Side-chain replacements in a minibinder against an MPN domain-containing protein

The target was an MPN domain-containing protein from Reichenbachiella.

Target sequence: MSKKVIVDHEILASMHRHALADFPNECVGFFFGESAGEAKKVTEYTPLENSKVGDQRRRFEVDPKDYMAAEKYAIESKQELLGVYHSHPKHPAEPSVHDRAQALPFFSYIIASVSETAVQNTRSWQLNEQNEFEEEIITNE

Starting binder sequence: HYSDRDKKRLTLLARAAQSLAISFTRMGLVSPEVRRRWRAFVRRLERYEISLEDGVEELREFIALVLGGEGNREAYEELVETVELLLAA

Modelled complex:
């Protein structure tokens, strides 16, 4: 049975607005909520300034301190840090080689494929035990 | 066996530890011997071979070892503070 990521409609819309606003640069941020069985329920997000040195249009980068600050926030707000969202300007919502190199186990990675004017689609991914990305079912409510 | 929550935290700690090791090495603060020990430590965190409490303490010891010499301590103050927070949790 595939794992699920259930995103509040307003949260997903906000992630999409962030992705469109940052075009042609990749946007990035964290999302939070709770896990229930094989489902993750996303109820909050925080945008993050992309920290990649160089061409941000093709790469996102999250500093280790940003992950730690997000975990601190999750603890303080009695939530779980569930994952990272980012956008792919003019590229599919599929993990790149760079995305795989930076990915951590246990976290979900939501990817929004965007053009200048629209979000094309949004998919979610998680590393399996072989450190290969497997797609998760993403839905909104 | 560690919980998924503890494994997530060990994974985050490993990433922080690796980033610090790279930064300190670029600044010339880390001997080849200390770098080797630091890499071995990062691998133990990544493989969940050390408890979160012990991992945070050992990272603190590595930071203290390196920052007891010359270096720009303020550039890493925020990361150090975040690591200290994990000790409290």

All structures and changes in binding described here were predicted by computation, and none was measured.

The first trial made the replacement Y48M in a binder loop, where tyrosine lay against the target's F106. Its predicted effect was to weaken binding, so the starting design remained the baseline. The variant could not be placed reliably on the target. A flexible methionine may be a poor substitute for one aromatic ring resting on another.

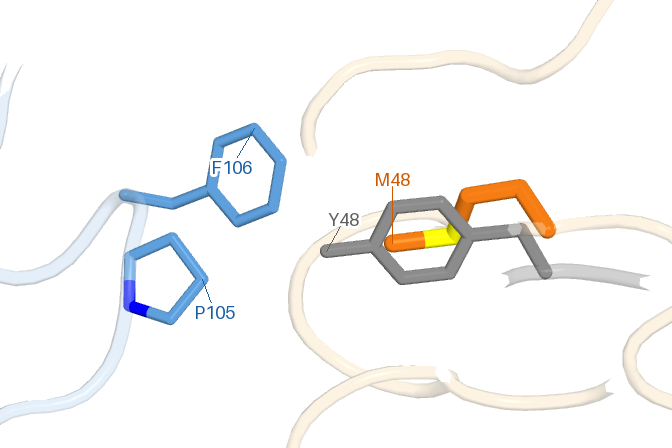
Y48M near target P105 and F106, with the old side chain gray, the new one orange and target residues blue. Throughout, dashed lines are the polar contacts of just the one model drawn; the text goes by what most predictions agree on, which may be fewer bonds.

The second trial introduced L85K in the binder's fourth helix, where leucine packed against target K72. The computed verdict was that binding worsened. No dependable complex emerged, perhaps because the new lysine brought a positive charge up to another.

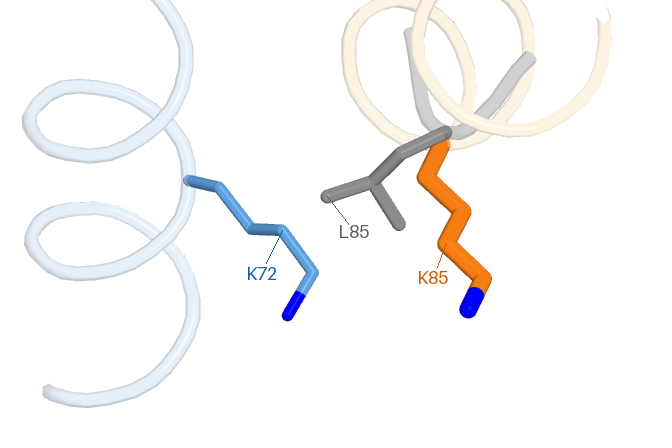
L85K beside target K72.

In the third trial, E78Q altered a glutamate on the same helix that only grazed target K65. Per the model, recognition probably remained intact, and the baseline was unchanged. Glutamine made the same marginal contact, suggesting that the charge here contributed little.

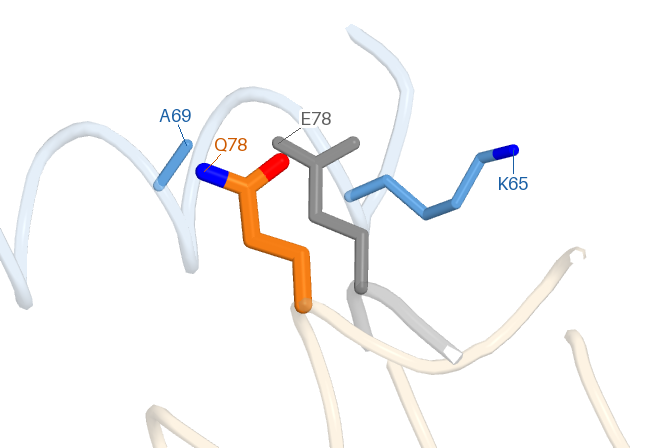
E78Q near target K65 and A69, with the old binder laid onto the new pose.

The fourth trial combined L13A in the binder's first helix with L86F in its fourth. Both leucines had lightly touched target M68. Together the replacements weakened predicted binding and left the binder's placement uncertain. Lost bulk at one site or crowding at the other could have been responsible.

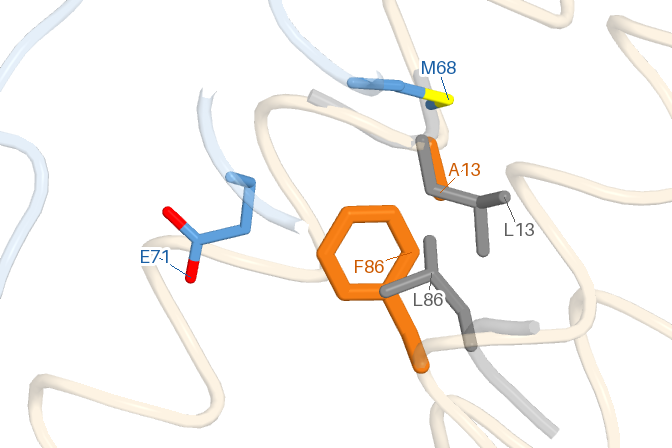
L13A and L86F near target M68 and E71.

The fifth trial, L85V, returned to the leucine against target K72. Binding was computed to improve, and V85 entered the baseline. Valine kept the contact with K72 and added one with target I75. Given the result with lysine, a compact nonpolar group seemed to suit this spot on the target helix.

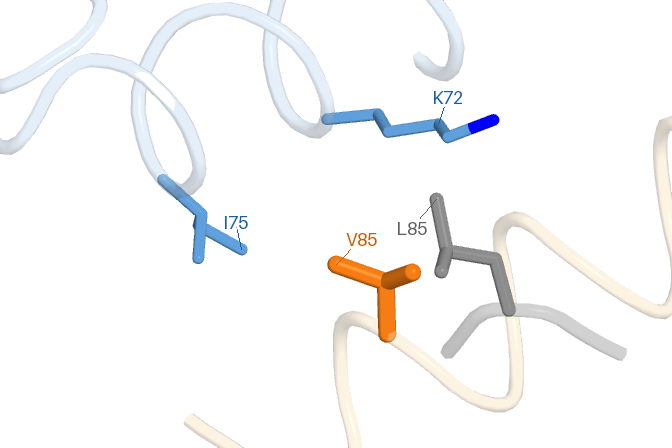
L85V with target K72 and I75.

The sixth trial made Y48F, at the loop tyrosine resting on target F106. The model indicated that recognition was probably about the same, and the baseline kept tyrosine. Phenylalanine also lay against F106, which implied that the ring mattered more than its hydroxyl.

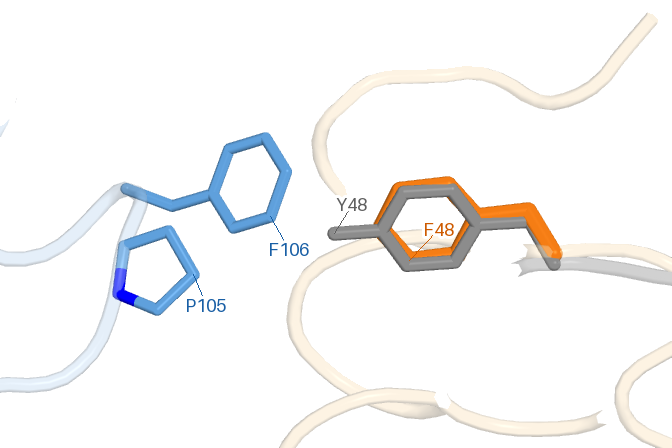
Y48F beside target P105 and F106.

In the seventh trial, R9N replaced a first-helix arginine that formed a salt bridge with target E71 and leaned on target I75. The replacement greatly weakened predicted binding, and no convincing arrangement of the two proteins was found. Asparagine, short and neutral, probably could supply neither the reach nor the charge.

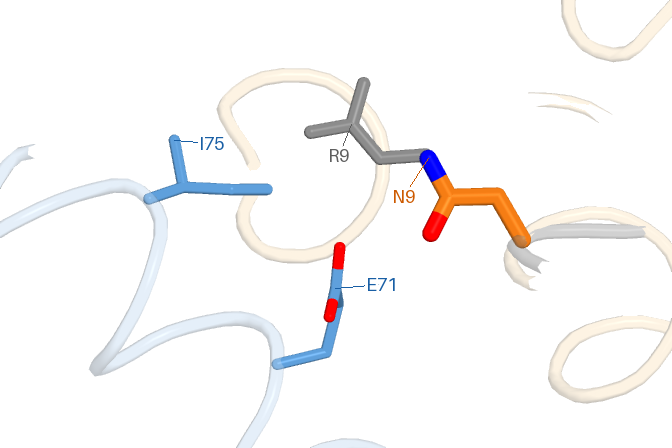
R9N near target E71 and I75, with the variant laid onto the earlier pose.

The eighth trial placed D4R near the start of the first helix, where aspartate contacted target F106. The modelled verdict was improved binding, and R4 was carried forward. Arginine still met F106, while binder A16 lost its packing against target M68. These contacts did not explain the gain, although a positive charge may have suited a region that includes target E80.

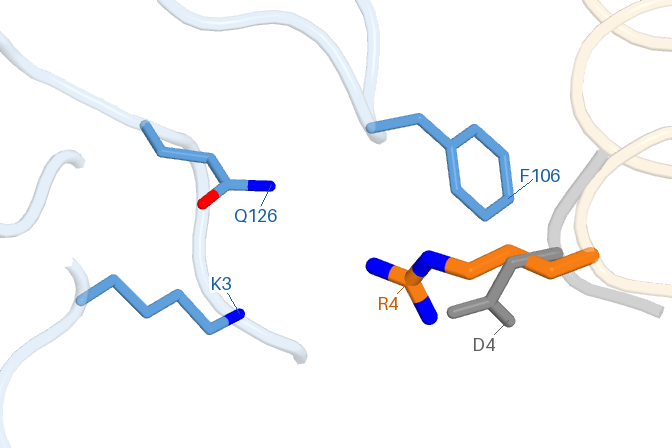
D4R among target K3, F106 and Q126.

The ninth trial was K8L. This first-helix lysine formed a salt bridge with target E80, donated a hydrogen bond to the backbone of target L81, and lay along target F106 and F107. Per the model, recognition was probably severely impaired, and the complex became ill defined. Leucine offers hydrocarbon to aromatic rings but cannot make either polar interaction, a likely cause of the loss.

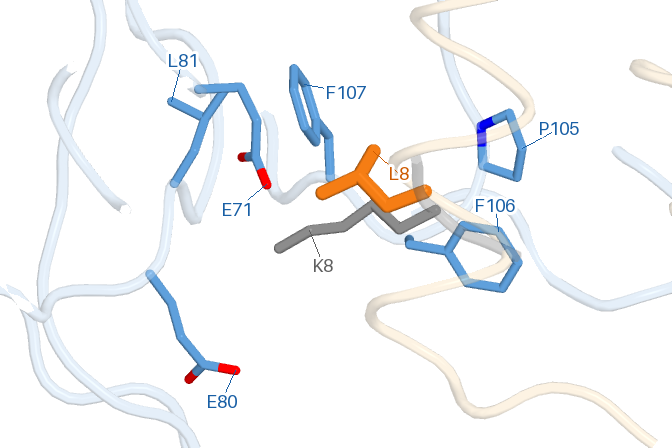
K8L with target E80, L81, F106 and F107.

The tenth trial paired R4Q with K7G, at two first-helix residues that both rested on target F106. Their effect was to weaken computed binding sharply. Q4 stayed against the ring, G7 scarcely reached it, and binder K8 gained a salt bridge with target E71. Reduced packing, lost positive charge or glycine's tendency to loosen a helix could each have contributed.

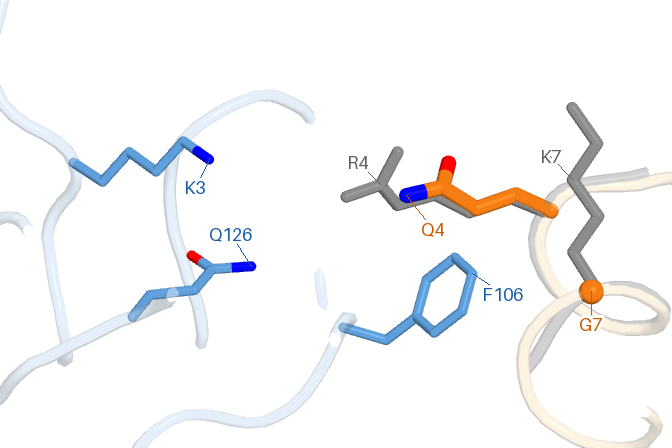
R4Q and K7G near target K3, F106 and Q126.

In the eleventh trial, L12G removed a first-helix side chain seated against target Y67, E71 and F107. Predicted binding came out far worse, with no trustworthy docking geometry. Glycine presumably left this largely aromatic patch uncovered and may also have destabilized the helix.

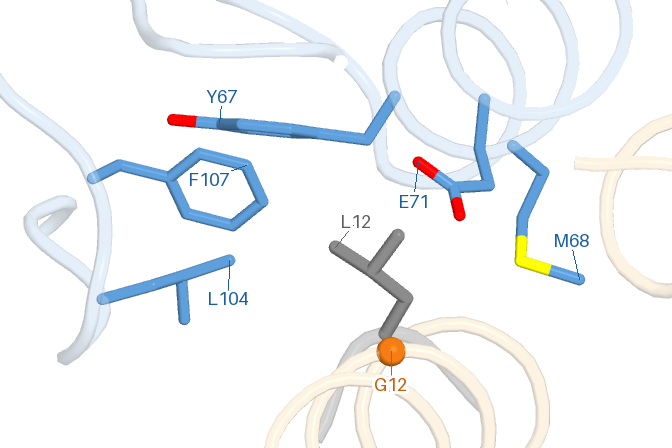
L12G near target Y67, E71 and F107, with the variant laid onto the earlier pose.

The twelfth trial, L13E, changed the neighbouring binder leucine, which only brushed target M68. According to the model, it probably damaged recognition badly, and the binder found no clear position. So light a contact hardly explained the result. The leucine may support the binder's own fold, or a charge may be costly beside the nonpolar methionine.

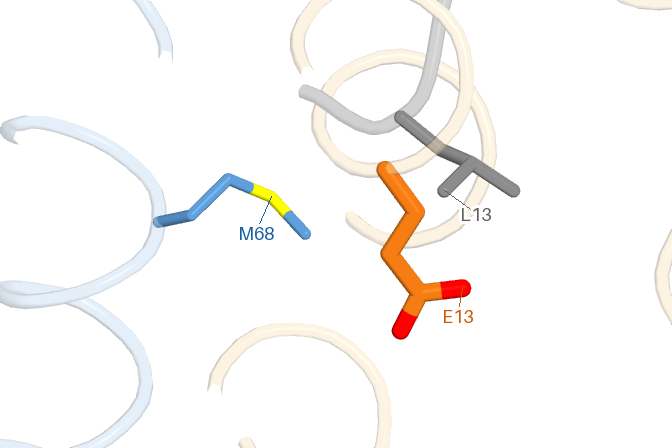
L13E near target M68, with the variant superimposed on the earlier pose.

The thirteenth trial introduced Y48R at the loop contact with target F106. It greatly weakened predicted binding, and the new contacts could not be assigned with confidence. Since phenylalanine had been tolerated and methionine had not, this position appeared to need an aromatic ring.

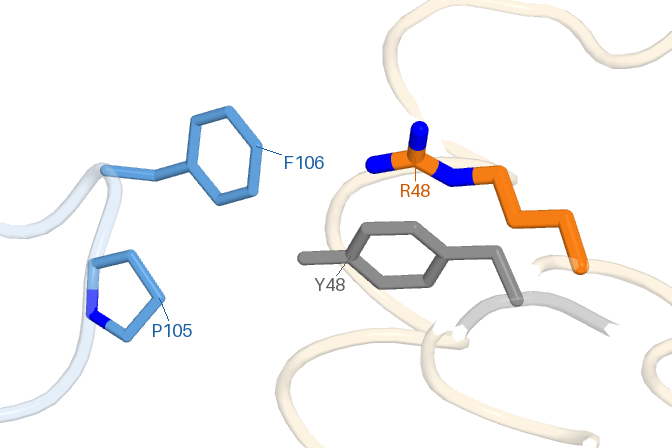
Y48R beside target P105 and F106.

In the fourteenth trial, R9D reversed the charge of the binder residue that paired with target E71 and touched I75. The computed verdict was much poorer binding, without a credible bound structure. Aspartate shares asparagine's short reach and would probably repel E71 as well.

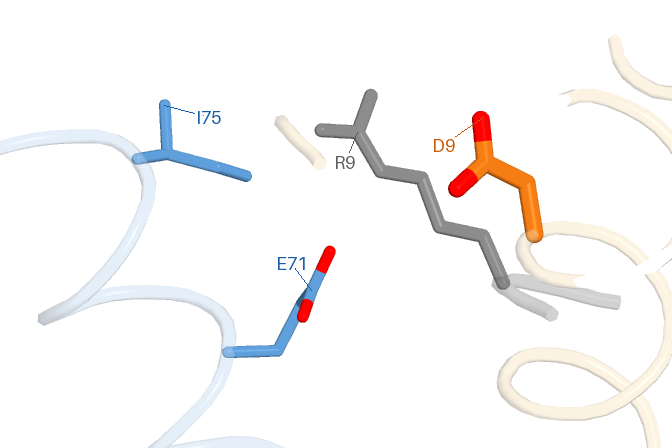
R9D near target E71 and I75, with the variant laid onto the earlier pose.

The fifteenth trial combined L12M with E81Y. Binder L12 sat against target Y67, E71 and F107, while E81, on the fourth helix, formed a salt bridge with target K72. Per the model, the pair probably impaired recognition. M12 kept the leucine's partners and added target M68, but Y81 only skimmed K72. Binder L79 also gained contact with M68, whereas binder R9 and V85 drew away from target I75, and binder T82 from K72. Looser packing along that target helix may have outweighed the gains, though neither replacement could be blamed alone.

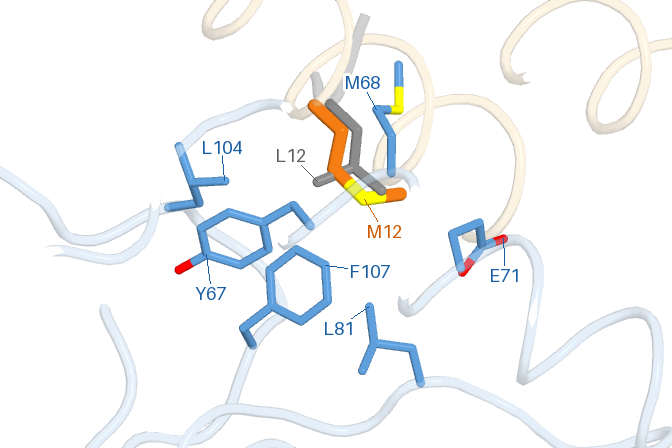
L12M among target Y67, M68, E71 and F107.

The sixteenth trial joined R9Q and Y48T, changing the arginine against target E71 and I75 and the tyrosine against target F106. The predicted effect was a large weakening of binding, with the interface left unresolved. Losing both a charge and a ring was a plausible cause, consistent with the single replacements at these sites.

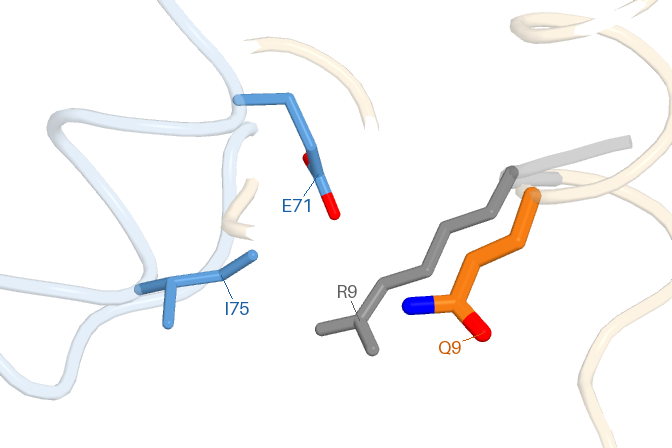
R9Q near target E71 and I75, with the variant superimposed on the earlier pose.

The seventeenth trial made V83A and A89D. Binder V83, on the fourth helix, had minimal contact with target M68, and the terminal A89 lay against target I75. Modelled binding improved, and both replacements joined the baseline. The new residues kept those same contacts, while binder L79 settled against M68 and binder E81 lost its salt bridge to target K72. A small shift of the helix may have helped, but the contacts gave no clear explanation and the two effects were not separated.

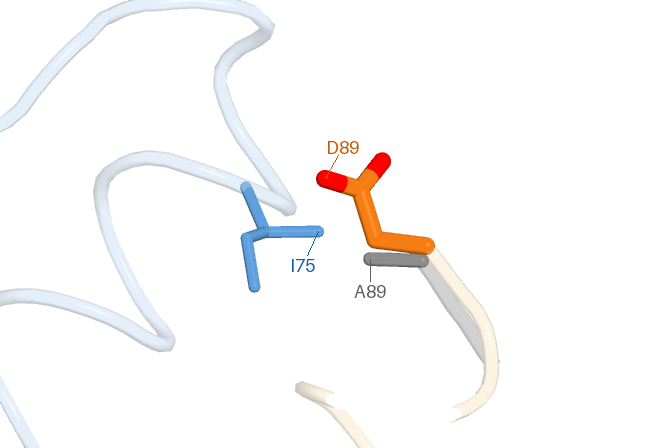
A89D beside target I75.

In the eighteenth trial, K7I and A16I altered the first helix, where the lysine lay on target F106 and the alanine just reached target P64 and M68. The model suggested that recognition was probably much impaired, and it offered no reliable complex. Isoleucine branches close to the backbone and may have fitted poorly at either site. Loss of the lysine could also have mattered.

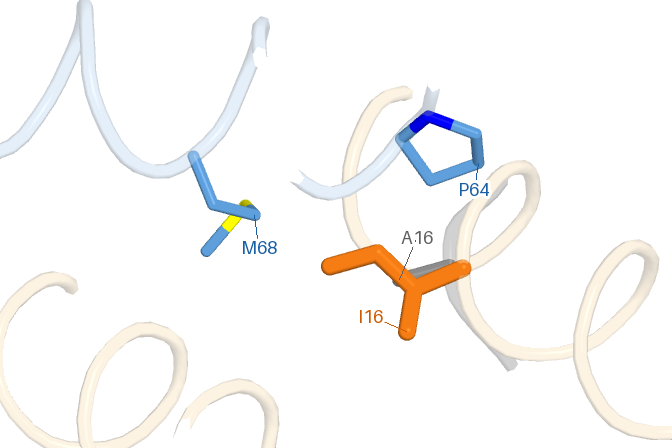
A16I near target P64 and M68.

The nineteenth trial made A16Y alone, at the same alanine bordering target P64 and M68. It greatly strengthened predicted binding, and the variant became the baseline. Tyrosine packed against target P64, K65 and M68, and binder A88 gained contact with target I75. Binder L79, T82 and V85 gave up packing against target M68, K72 and I75, respectively. The broad ring probably covered a surface that alanine had left open, more than repaying those losses.

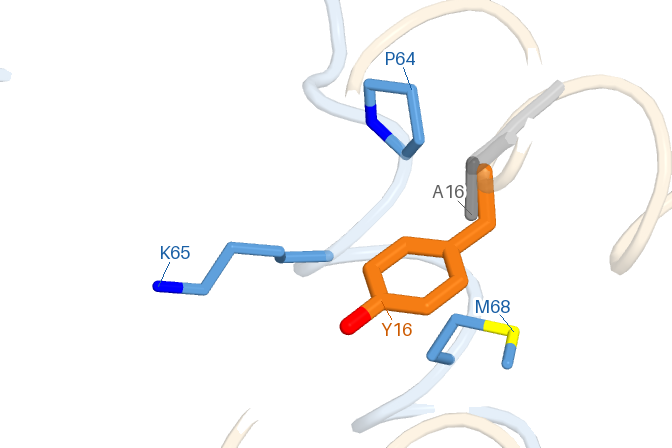
A16Y with target P64, K65 and M68.

This variant was the best overall. It carried D4R, A16Y, V83A, L85V and A89D, and was predicted to bind far better than the starting design, with a confidently modelled interface.

Final binder sequence: HYSRRDKKRLTLLARYAQSLAISFTRMGLVSPEVRRRWRAFVRRLERYEISLEDGVEELREFIALVLGGEGNREAYEELVETAEVLLAD

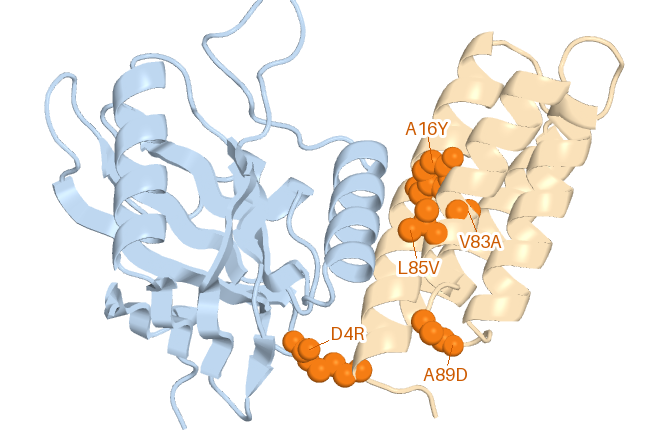
The final complex, with the target pale blue, the binder pale orange and side chains that differ from the start as orange spheres.

The predictions favored an interface carried mainly by the binder's first helix. Two long, positive side chains appeared central: K8, reaching target E80 and the L81 backbone, and R9, pairing with target E71. Beside them, the favored residues were leucine at position 12, against target Y67 and F107, and tyrosine at 16, across target P64, K65 and M68. Binder T11, R15 and S19 also touched the target but were never varied.

Around target F106, the predictions favored an aromatic ring at binder position 48 and arginine over aspartate at 4. In the final complex, R4 formed a salt bridge with target E80, despite lying near the like charge of target K40. Binder K7 seemed worth keeping, although it was only replaced alongside other residues. On the fourth helix, valine was preferred at 85, facing target K72, while A83 and the terminal D89 were supported only as a pair.

The changes to avoid, by these predictions, were removing the positive charge at binder position 8 or 9, giving up the ring at 48, and placing glycine at 12, glutamate at 13 or lysine at 85.